# A minibinder for a molybdate-binding protein

The target is the substrate-binding protein of a molybdate ABC transporter from Vibrionales. Its binder site is a largely polar surface of helices, strands and loops, rich in serine and arginine, with some aromatic and small nonpolar side chains.

Target sequence: MLKKVITTSVISMLCISLNAQANVKIYSASSLTNVMNVLLAEFKTTSDTDVLPIYGGSSSLARQIERGAPADLFISANESWMQHLVKRGSVLQENVFPFTQNQLVLIAPKTSTLEPFAIEDIRDWQTNIGKGRLAIGNPQAVPAGIYARQTLQSLNVWNAMKSLTAPTSNVRMTLALVERGEAPLGIVYKTDALQSKNVQLITEFASTSHDPIRYPLAIVNTSPESLELAAFLQSEKAQEILIQFGFNSLAQ

Starting 68-residue minibinder: MTELEREFLELLDALDAYSDEKDGGSFPPAESPQEMLAQLMKYVDAGIADEELLEFAAAFKELIAKQQ

Modelled complex:
């Protein structure tokens, strides 16, 4: 009577097969959508792992993960939402890694004839602004505006420039004022500037002139497939792609 | 969870949807209606809050009043 032993073996093999079909779910800040799509396409050239990106605001994605959404990886647009998940126990601190950084740039309308100028010289700022205003996110409330204030403070020009600003409610509105020529100059993220066809980059601000603009990555589920994707996202190839989109290399 | 905690989480969900639509950054994490209201009031006091953000500020003020 050997029939009972064979049946047990078949059931065990079937369970293993069902588990091999799971997608890797990466919850990624919506500001990363364009670069992430390129990164995932590159990953697929060397891996058969199926990846499903879920894009949204970092707060929305973090709350979904806290409530048990099945994320395997999470990339936040800021450290505060990542640390919220660590505090709530959804993510272990040892599974949080740097992914990339952004920086601030000075932009002008595409049609502008402005040239790079001495950004430490208040008179050069006043000359190049003329009768217009410097578009920034509101320096009291908007993250990009807070970074812009820090940068202008580090250059010792903030006190002269603060009355010459056109504060906005978000960085997209800042970009739009400059794109439309309603402001002669603006401060935005480098990634915003490179995605627009209607602005030109006047200068890059030193990344040390403001608090770091970090995008942390978490491995929420430590499956082999999740670890494979996380390793790719931290690779030299991934960093090259990130630089093309205006992010900073982690190697500096 | 309490009814007030549920109302807070529901307001946070609605605020997250608002933030996603505007392409602004997300608001920092808040552990209480008071903390969230303080963040919104930075926009209100700066004169840059739209009508929807003003409605969120009013909703958090009402929730705080219910806690008293």
């Amino acid at each position: 009577m050997l029939k009972k032993v064979i049946t047990t073996s078949v059931i065990s093999m079937l369970c293993i097969s069902l588990n091999a079909q799971a997608n890797v779910k990466i919850y990624s800040a919506s500001s990363l959508t364009n670069v992430m799509n390129v990164l995932l396409a590159e990953f697929k050239t060397t891996s058969d792992t199926d990846v499903l990106p879920i894009y949204g605001g970092s707060s929305s994605l973090a709350r979904q993960i806290e409530r048990g959404a099945p994320a395997d990886l999470f990339i936040s647009a800021n450290e505060s939402w990542m640390q919220h998940l660590v505090k709530r126990g959804s993510v272990l601190q040892e599974n949080v890694f740097p992914f990339t950084q952004n920086q601030l740039v000075l932009i002008a309308p595409k049609t502008s004839t402005l040239e790079p100028f001495a950004i430490e010289d208040i008179r050069d700022w006043q000359t190049n602004i003329g009768k217009g205003r410097l578009a920034i996110g509101n320096p009291q409330a908007v993250p990009a505006g807070i970074y812009a204030r820090q940068t202008l403070q580090s250059l010792n020009v903030w006190n002269a420039m603060k009355s010459l600003t056109a504060p906005t409610s978000n960085v997209r509105m800042t970009l739009a004022l400059v794109e439309r020529g309603e402001a002669p100059l603006g401060i935005v993220y480098k990634t915003d500037a490179l995605q627009s066809k209607n602005v030109q980059l006047i200068t890059e601000f030193a990344s040390t002139s403001h608090d770091p603009i970090r995008y942390p990555l978490a491995i929420v589920n430590t499956s082999p497939e999740s670890l494979e994707l996380a390793a790719f996202l931290q690779s030299e190839k991934a960093q090259e792609i990130l630089i093309q989109f205006g992010f900073n290399s982690l190697a500096q | 969870m309490t009814e007030l905690e549920r109302e807070f989480l529901e307001l946070l969900d609605a605020l997250d949807a608002y933030s996603d639509e505007k392409d602004g950054g997300s608001f920092p994490p808040a552990e209480s209606p008071q903390e969230m209201l303080a963040q919104l009031m930075k926009y209100v006091d700066a004169g840059i809050a739209d009508e929807e953000l003003l409605e969120f500020a009013a909703a958090f003020k009402e929730l705080i009043a219910k806690q008293q």

All structures and changes in binding described here come from computation, not measurement. Each mutant is made from the current lead and compared with it, and a mutation is carried forward only where the mutant is said to take the lead.

## Helix 1 at target Arg63

Leu12→Ile, in binder helix 1, gives a predicted loss of affinity. In the starting design, the leucine rests against target Arg63. Isoleucine branches closer to the backbone and may fit there less well, but the mutant cannot be placed reliably on the target, so its contacts are unknown.

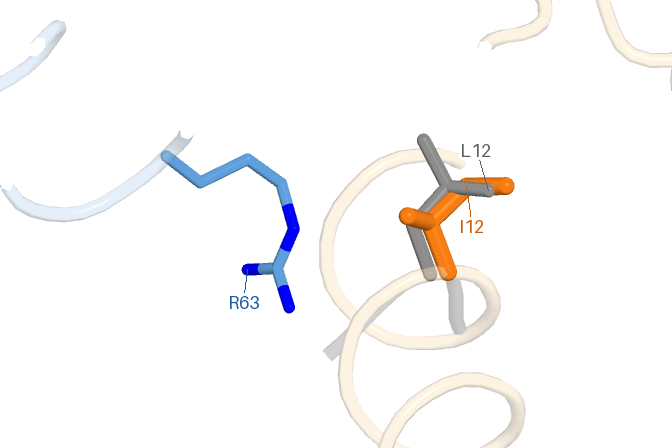
Leu12→Ile beside target Arg63, with the old side chain in gray, the new one in orange and target residues in blue. Each close-up shows one of several predicted models, with close polar atoms joined by dashes; only those that persist from model to model count as bonds in the text.

Asp16→Asn is expected to reduce affinity. The aspartate lies against target Ser59 and Ser60, hydrogen bonds to Ser59 and forms a salt bridge with Arg63. The mutant has no dependable bound model. Asparagine is similar in size but neutral, which suggests that the charge matters here.

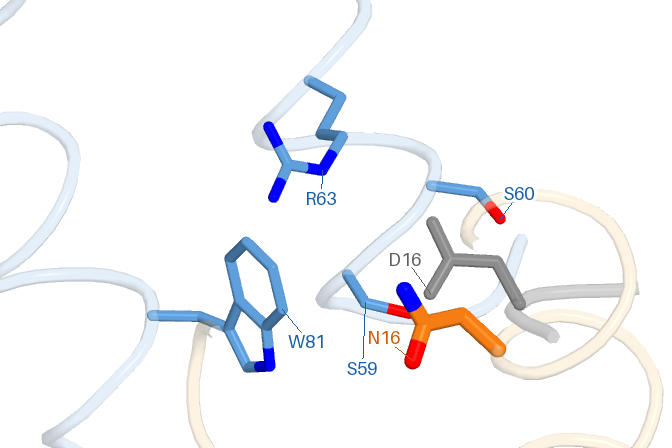
Asp16→Asn with target Ser59, Ser60, Arg63 and Trp81.

## The binder loop along the target's Trp81 helix

For Pro29→Arg, the prediction is a loss. The proline nestles against target Ser80, Trp81 and His84, whereas the arginine mutant's placement is uncertain. A compact, rigid ring probably suits this partly aromatic patch better than a long, flexible cation does.

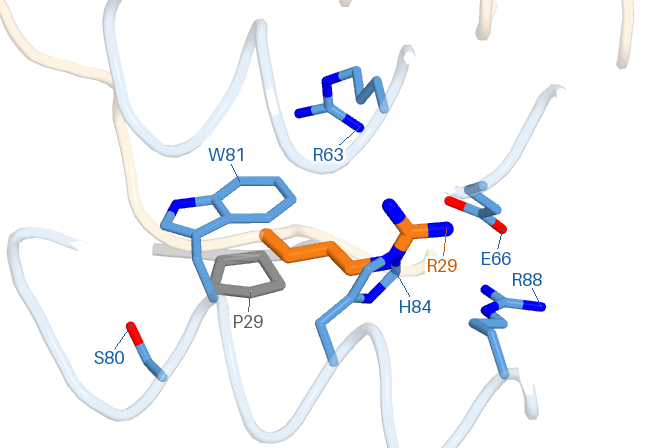
Pro29→Arg, overlaid on the earlier design's pose, with target residues including Ser80, Trp81 and His84.

Glu31→Asp brings a predicted loss. The glutamate forms a salt bridge with target Lys87. Aspartate keeps the charge but is a methylene shorter and may struggle to reach, although the mutant's complex is too uncertain to confirm this.

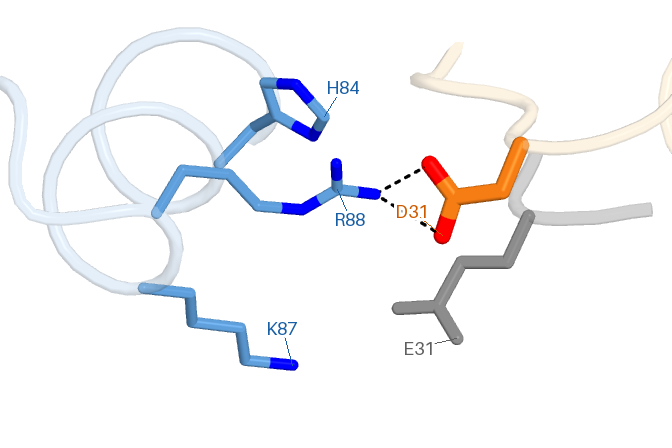
Glu31→Asp near target His84, Lys87 and Arg88.

Ser26→Ala leaves predicted affinity about the same. The serine only grazes target Ser58, Ser59, Asn78 and Trp81, and the alanine just brushes Pro143. Binder Asp23 also loses its contact with target Arg172. The hydroxyl seems to contribute little in this arrangement, and the lead is unchanged.

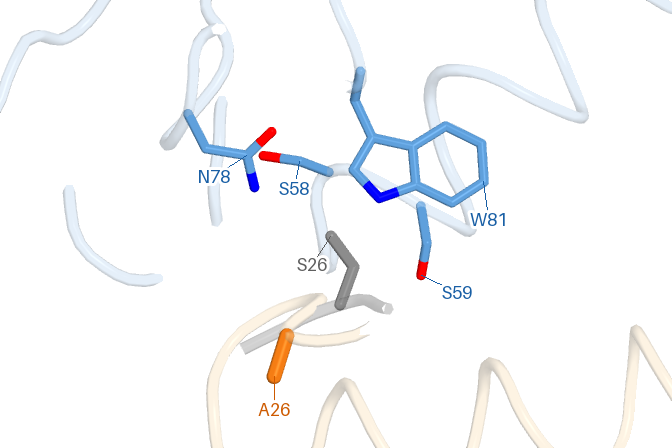
Ser26→Ala among target Ser58, Ser59, Asn78 and Trp81.

Ser26→Pro is expected to reduce affinity. The serine's light contacts give way to a complex with no clear geometry. Since alanine is tolerated, proline's ring and restricted backbone are likelier causes than the missing hydroxyl.

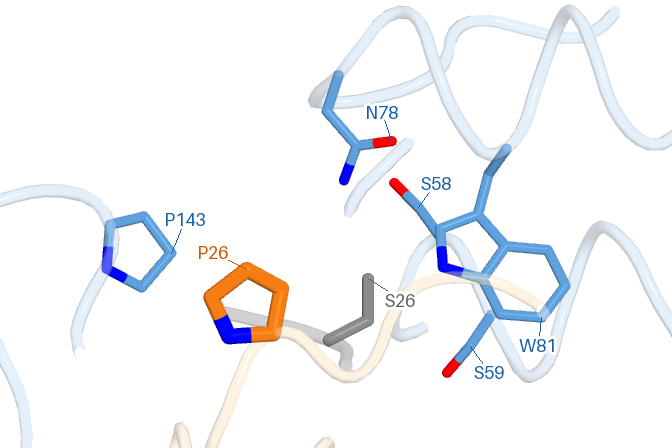
Ser26→Pro, overlaid on the earlier design's pose, with target Ser58, Ser59, Asn78, Trp81 and Pro143.

## The C-terminal end of helix 1, and helix 2

Asp20→Glu produces a large predicted gain, and this mutant becomes the current lead. The aspartate hydrogen bonds to the backbone of target Gly57. The glutamate instead lies along Gly57 and hydrogen bonds to target Ser30 and the backbone of Ser31. Its extra methylene apparently brings the carboxylate within reach of these donors.

Contacts also shift along the helix. Binder Asp13 trades its salt bridge with target Arg67 for one with Arg63 and gains a hydrogen bond to Ser60. Binder Asp16 settles against target Gly57, giving up its hydrogen bond to Ser59 and its packing against Ser60. This reseating may account for part of the gain.

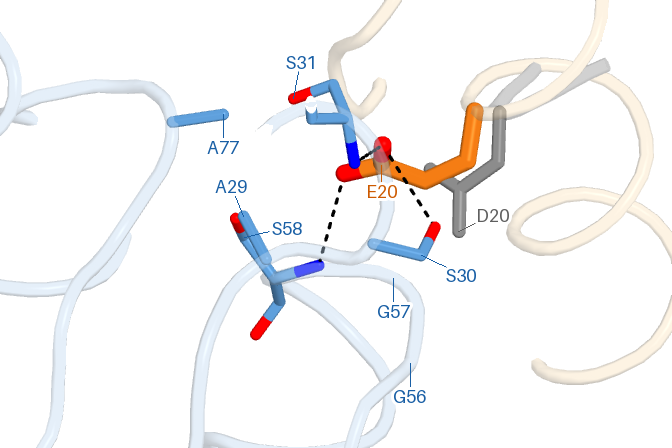
Asp20→Glu, with the old binder overlaid on the new pose, among target residues including Ser30, Ser31 and Gly57.

Glu21→Ala leads to a large predicted loss. Both side chains make only glancing contact with target Arg172, so the contacts do not explain the result. Longer-range attraction between the glutamate and the arginine is one possibility.

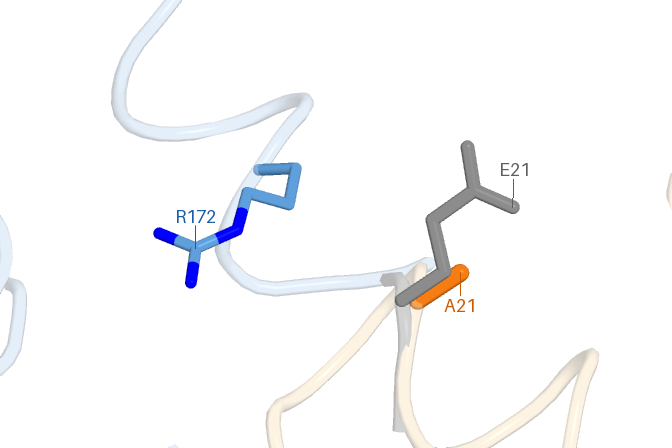
Glu21→Ala beside target Arg172.

Lys22→Arg is expected to reduce affinity sharply. Either residue leans on target Asn170 and shares a main-chain hydrogen bond with Arg172. Elsewhere, however, binder Asp13 and Asp16 lose their hydrogen bonds to target Ser60, and binder Glu20 loses its bond to the backbone of target Ser31. The bulkier guanidinium group may nudge the whole helix out of place.

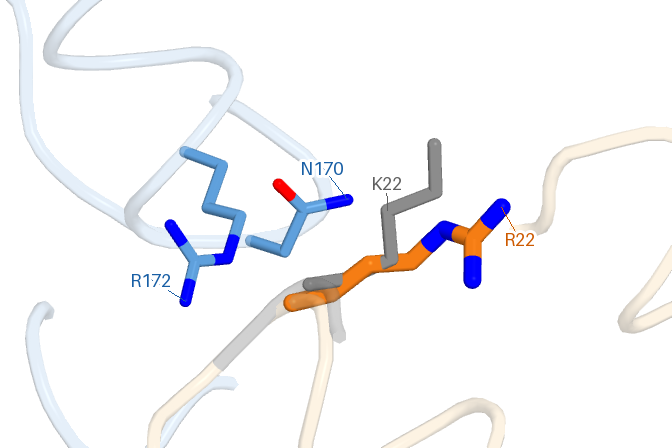
Lys22→Arg with target Asn170 and Arg172.

With Tyr43→Trp, in helix 2, the predicted loss is large. The tyrosine sits against target Ala141 and Val142 and hydrogen bonds to the Ala141 backbone. No convincing bound arrangement emerges for tryptophan, which is larger, lacks the hydroxyl and probably cannot combine the same packing and bonding.

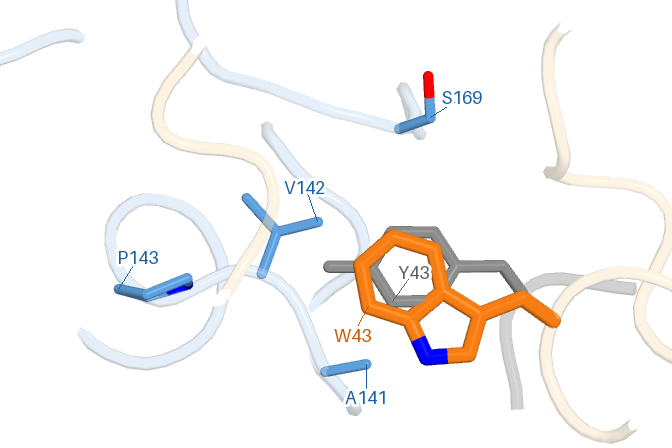
Tyr43→Trp with target Ala141, Val142, Pro143 and Ser169.

Asp23→Asn is expected to enhance affinity, and the mutant, which also carries Glu20, takes the lead. Both residues contact target Asn170 and hydrogen bond to the Val171 backbone, so the contacts leave the gain unexplained. A neutral amide may be easier to bury there than a carboxylate.

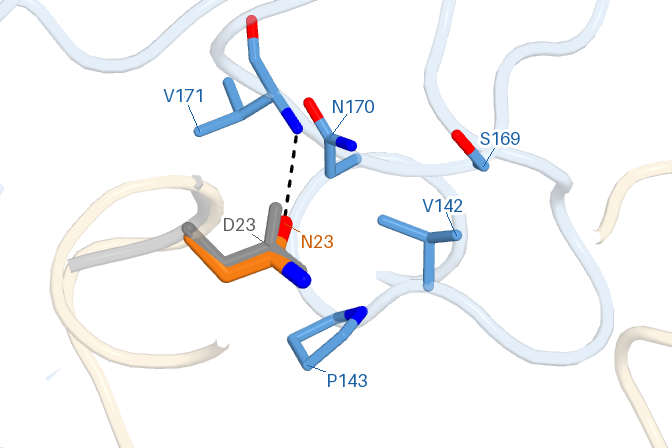
Asp23→Asn with target Val142, Pro143, Ser169, Asn170 and Val171.

Tyr43→Trp, now made in the lead containing Asn23, again gives a large predicted loss. The tyrosine has the same contacts with target Ala141 and Val142, and the mutant again lacks a reliable placement. The repeat suggests that tryptophan is a poor match with either residue at binder position 23.

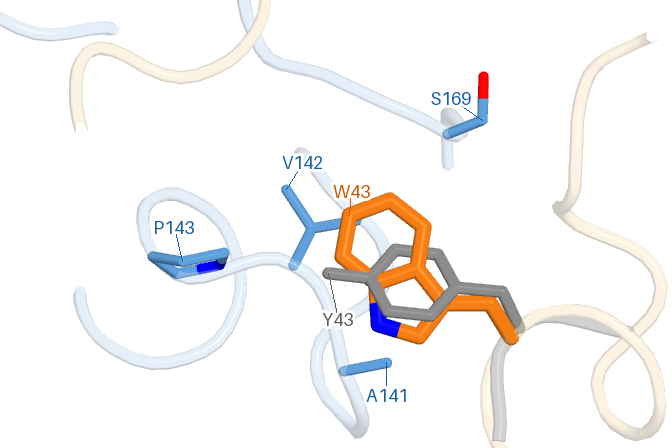
Tyr43→Trp beside target Ala141, Val142, Pro143 and Ser169.

## The binder loop and its flanking helices

A large predicted loss follows Glu31→Ser. In the current lead, the glutamate's salt bridge is with target Arg88, whereas serine makes no lasting contact with the target. Together with the aspartate mutant, this suggests that the position needs both negative charge and reach.

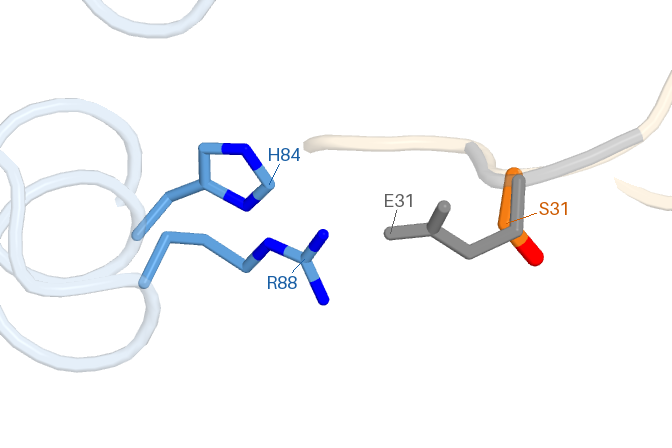
Glu31→Ser near target His84 and Arg88.

Ser26→Thr is expected to reduce affinity greatly. The serine is more closely engaged than in the starting design: it tucks against target Ser59, hydrogen bonds to the backbones of Ser58 and Ser59, and bonds through its own backbone to Asn78. The mutant's binding geometry is unresolved. The position may have room only for a small, unbranched residue, which would also fit the earlier alanine and proline results.

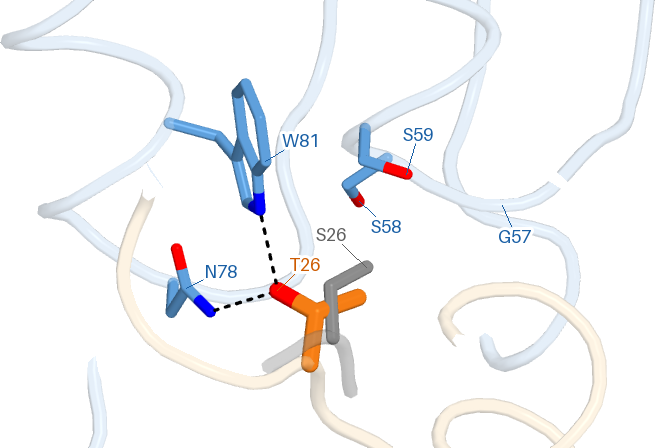
Ser26→Thr among target Gly57, Ser58, Ser59, Asn78 and Trp81.

Asp13→Glu results in a large predicted loss. The aspartate hydrogen bonds to target Ser60 and pairs with Arg63, while the mutant yields no trustworthy complex. With these partners already in reach, a longer side chain may overshoot them. The same substitution is favored at binder position 20, so the best length for an acid appears to depend on its surroundings.

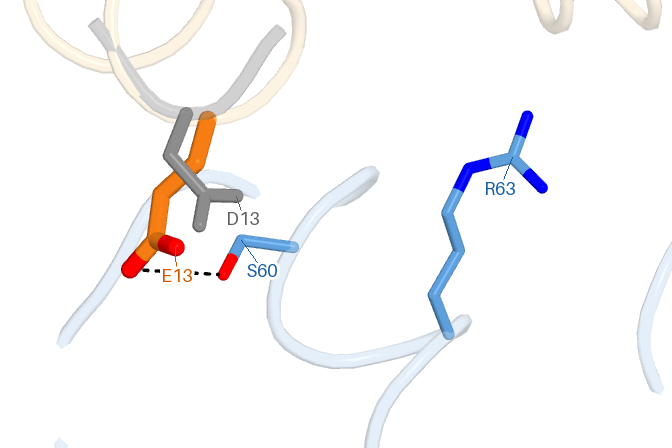
Asp13→Glu with target Ser60 and Arg63.

For Gln39→Tyr, in helix 2, predicted affinity falls steeply. The glutamine has no persistent partner on the target and the mutant cannot be positioned with confidence, so contacts offer no explanation. An aromatic ring here might disturb the binder's own structure.

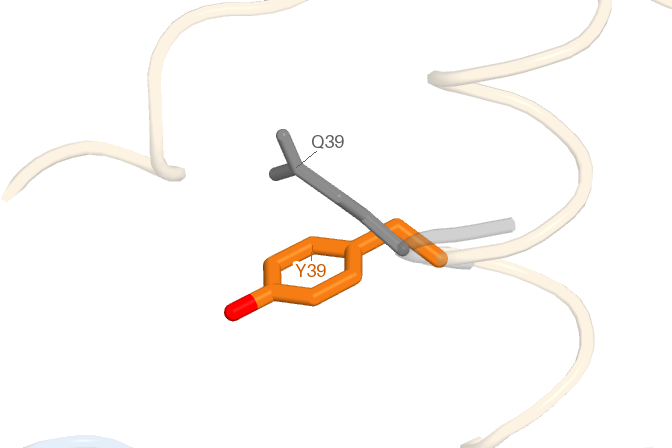
Gln39→Tyr, with no target residue close enough to be drawn.

Pro28→Ala carries a large predicted loss. Proline and alanine both merely skim target Ser80 and Trp81, which does not account for the difference. The proline may instead stiffen the loop and hold its neighbors in position against the target.

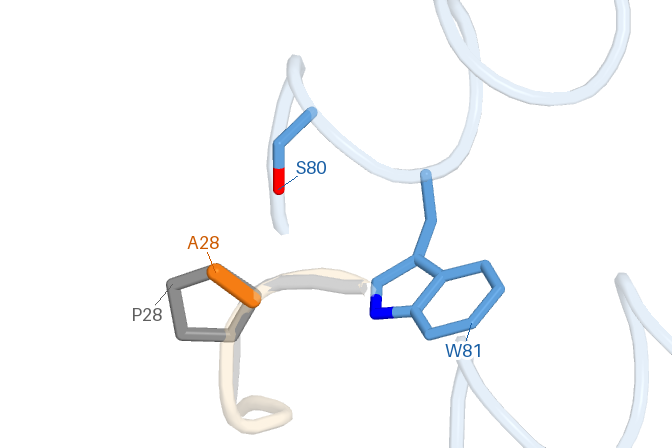
Pro28→Ala beside target Ser80 and Trp81.

Leu9→Glu, in helix 1, gives a predicted gain, and the mutant becomes the lead. The leucine scarcely meets target Arg63 and Arg67, whereas the glutamate forms salt bridges with both. The gain plausibly comes from presenting an acid to this basic patch in place of a nonpolar side chain.

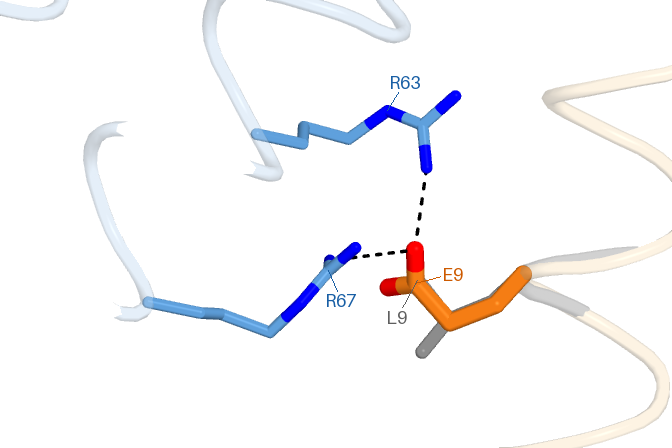
Leu9→Glu with target Arg63 and Arg67.

## The whole interface

The best design in the series is Leu9→Glu + Asp20→Glu + Asp23→Asn. It shows a large predicted gain over the start, and its interface is modelled with confidence.

Final sequence: MTELEREFEELLDALDAYSEEKNGGSFPPAESPQEMLAQLMKYVDAGIADEELLEFAAAFKELIAKQQ

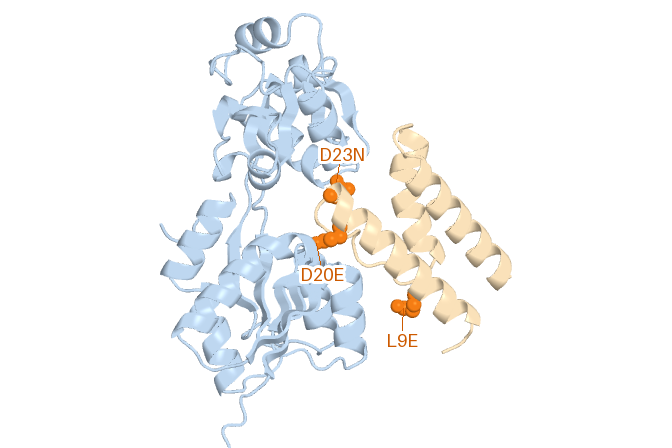
The final complex, with the target in pale blue, the binder in pale orange and the side chains that differ from the start as orange spheres.

The predictions favor an acidic face on binder helix 1, with each side chain matched to the distance it must span. Glu9 pairs with target Arg63 and Arg67, the shorter Asp13 with Ser60 and Arg63, and Leu12 lies against Arg63. Binder Asp16 bonds to target Ser59 and Ser60, while the longer Glu20, the source of the largest predicted gain, reaches target Ser30 and Ser31. Where the helix ends against target Asn170 to Arg172, the preferred binder residues are Glu21, Lys22 and a neutral Asn23.

In the binder loop, the models favor a small Ser26 able to hydrogen bond, rigid prolines at 28 and 29 beside target Trp81, and a long acid at 31 for target Arg88. The backbones of binder Gly24 and Phe27 add hydrogen bonds to target Ser31 and Trp81, respectively. Binder Tyr43 suits target Ala141 and Val142 with its ring and hydroxyl, and binder Ile48, which is not varied, rests on target Asn138 and Thr168.

The predictions argue against neutralizing the binder's acids at 16, 21 or 31, lengthening the one at 13 or shortening the one at 31. They also disfavor replacing the loop prolines, putting isoleucine at 12, and adding bulk at 22, 26, 39 or 43. Neither a conservative substitution nor a position with little target contact can be assumed safe against this target.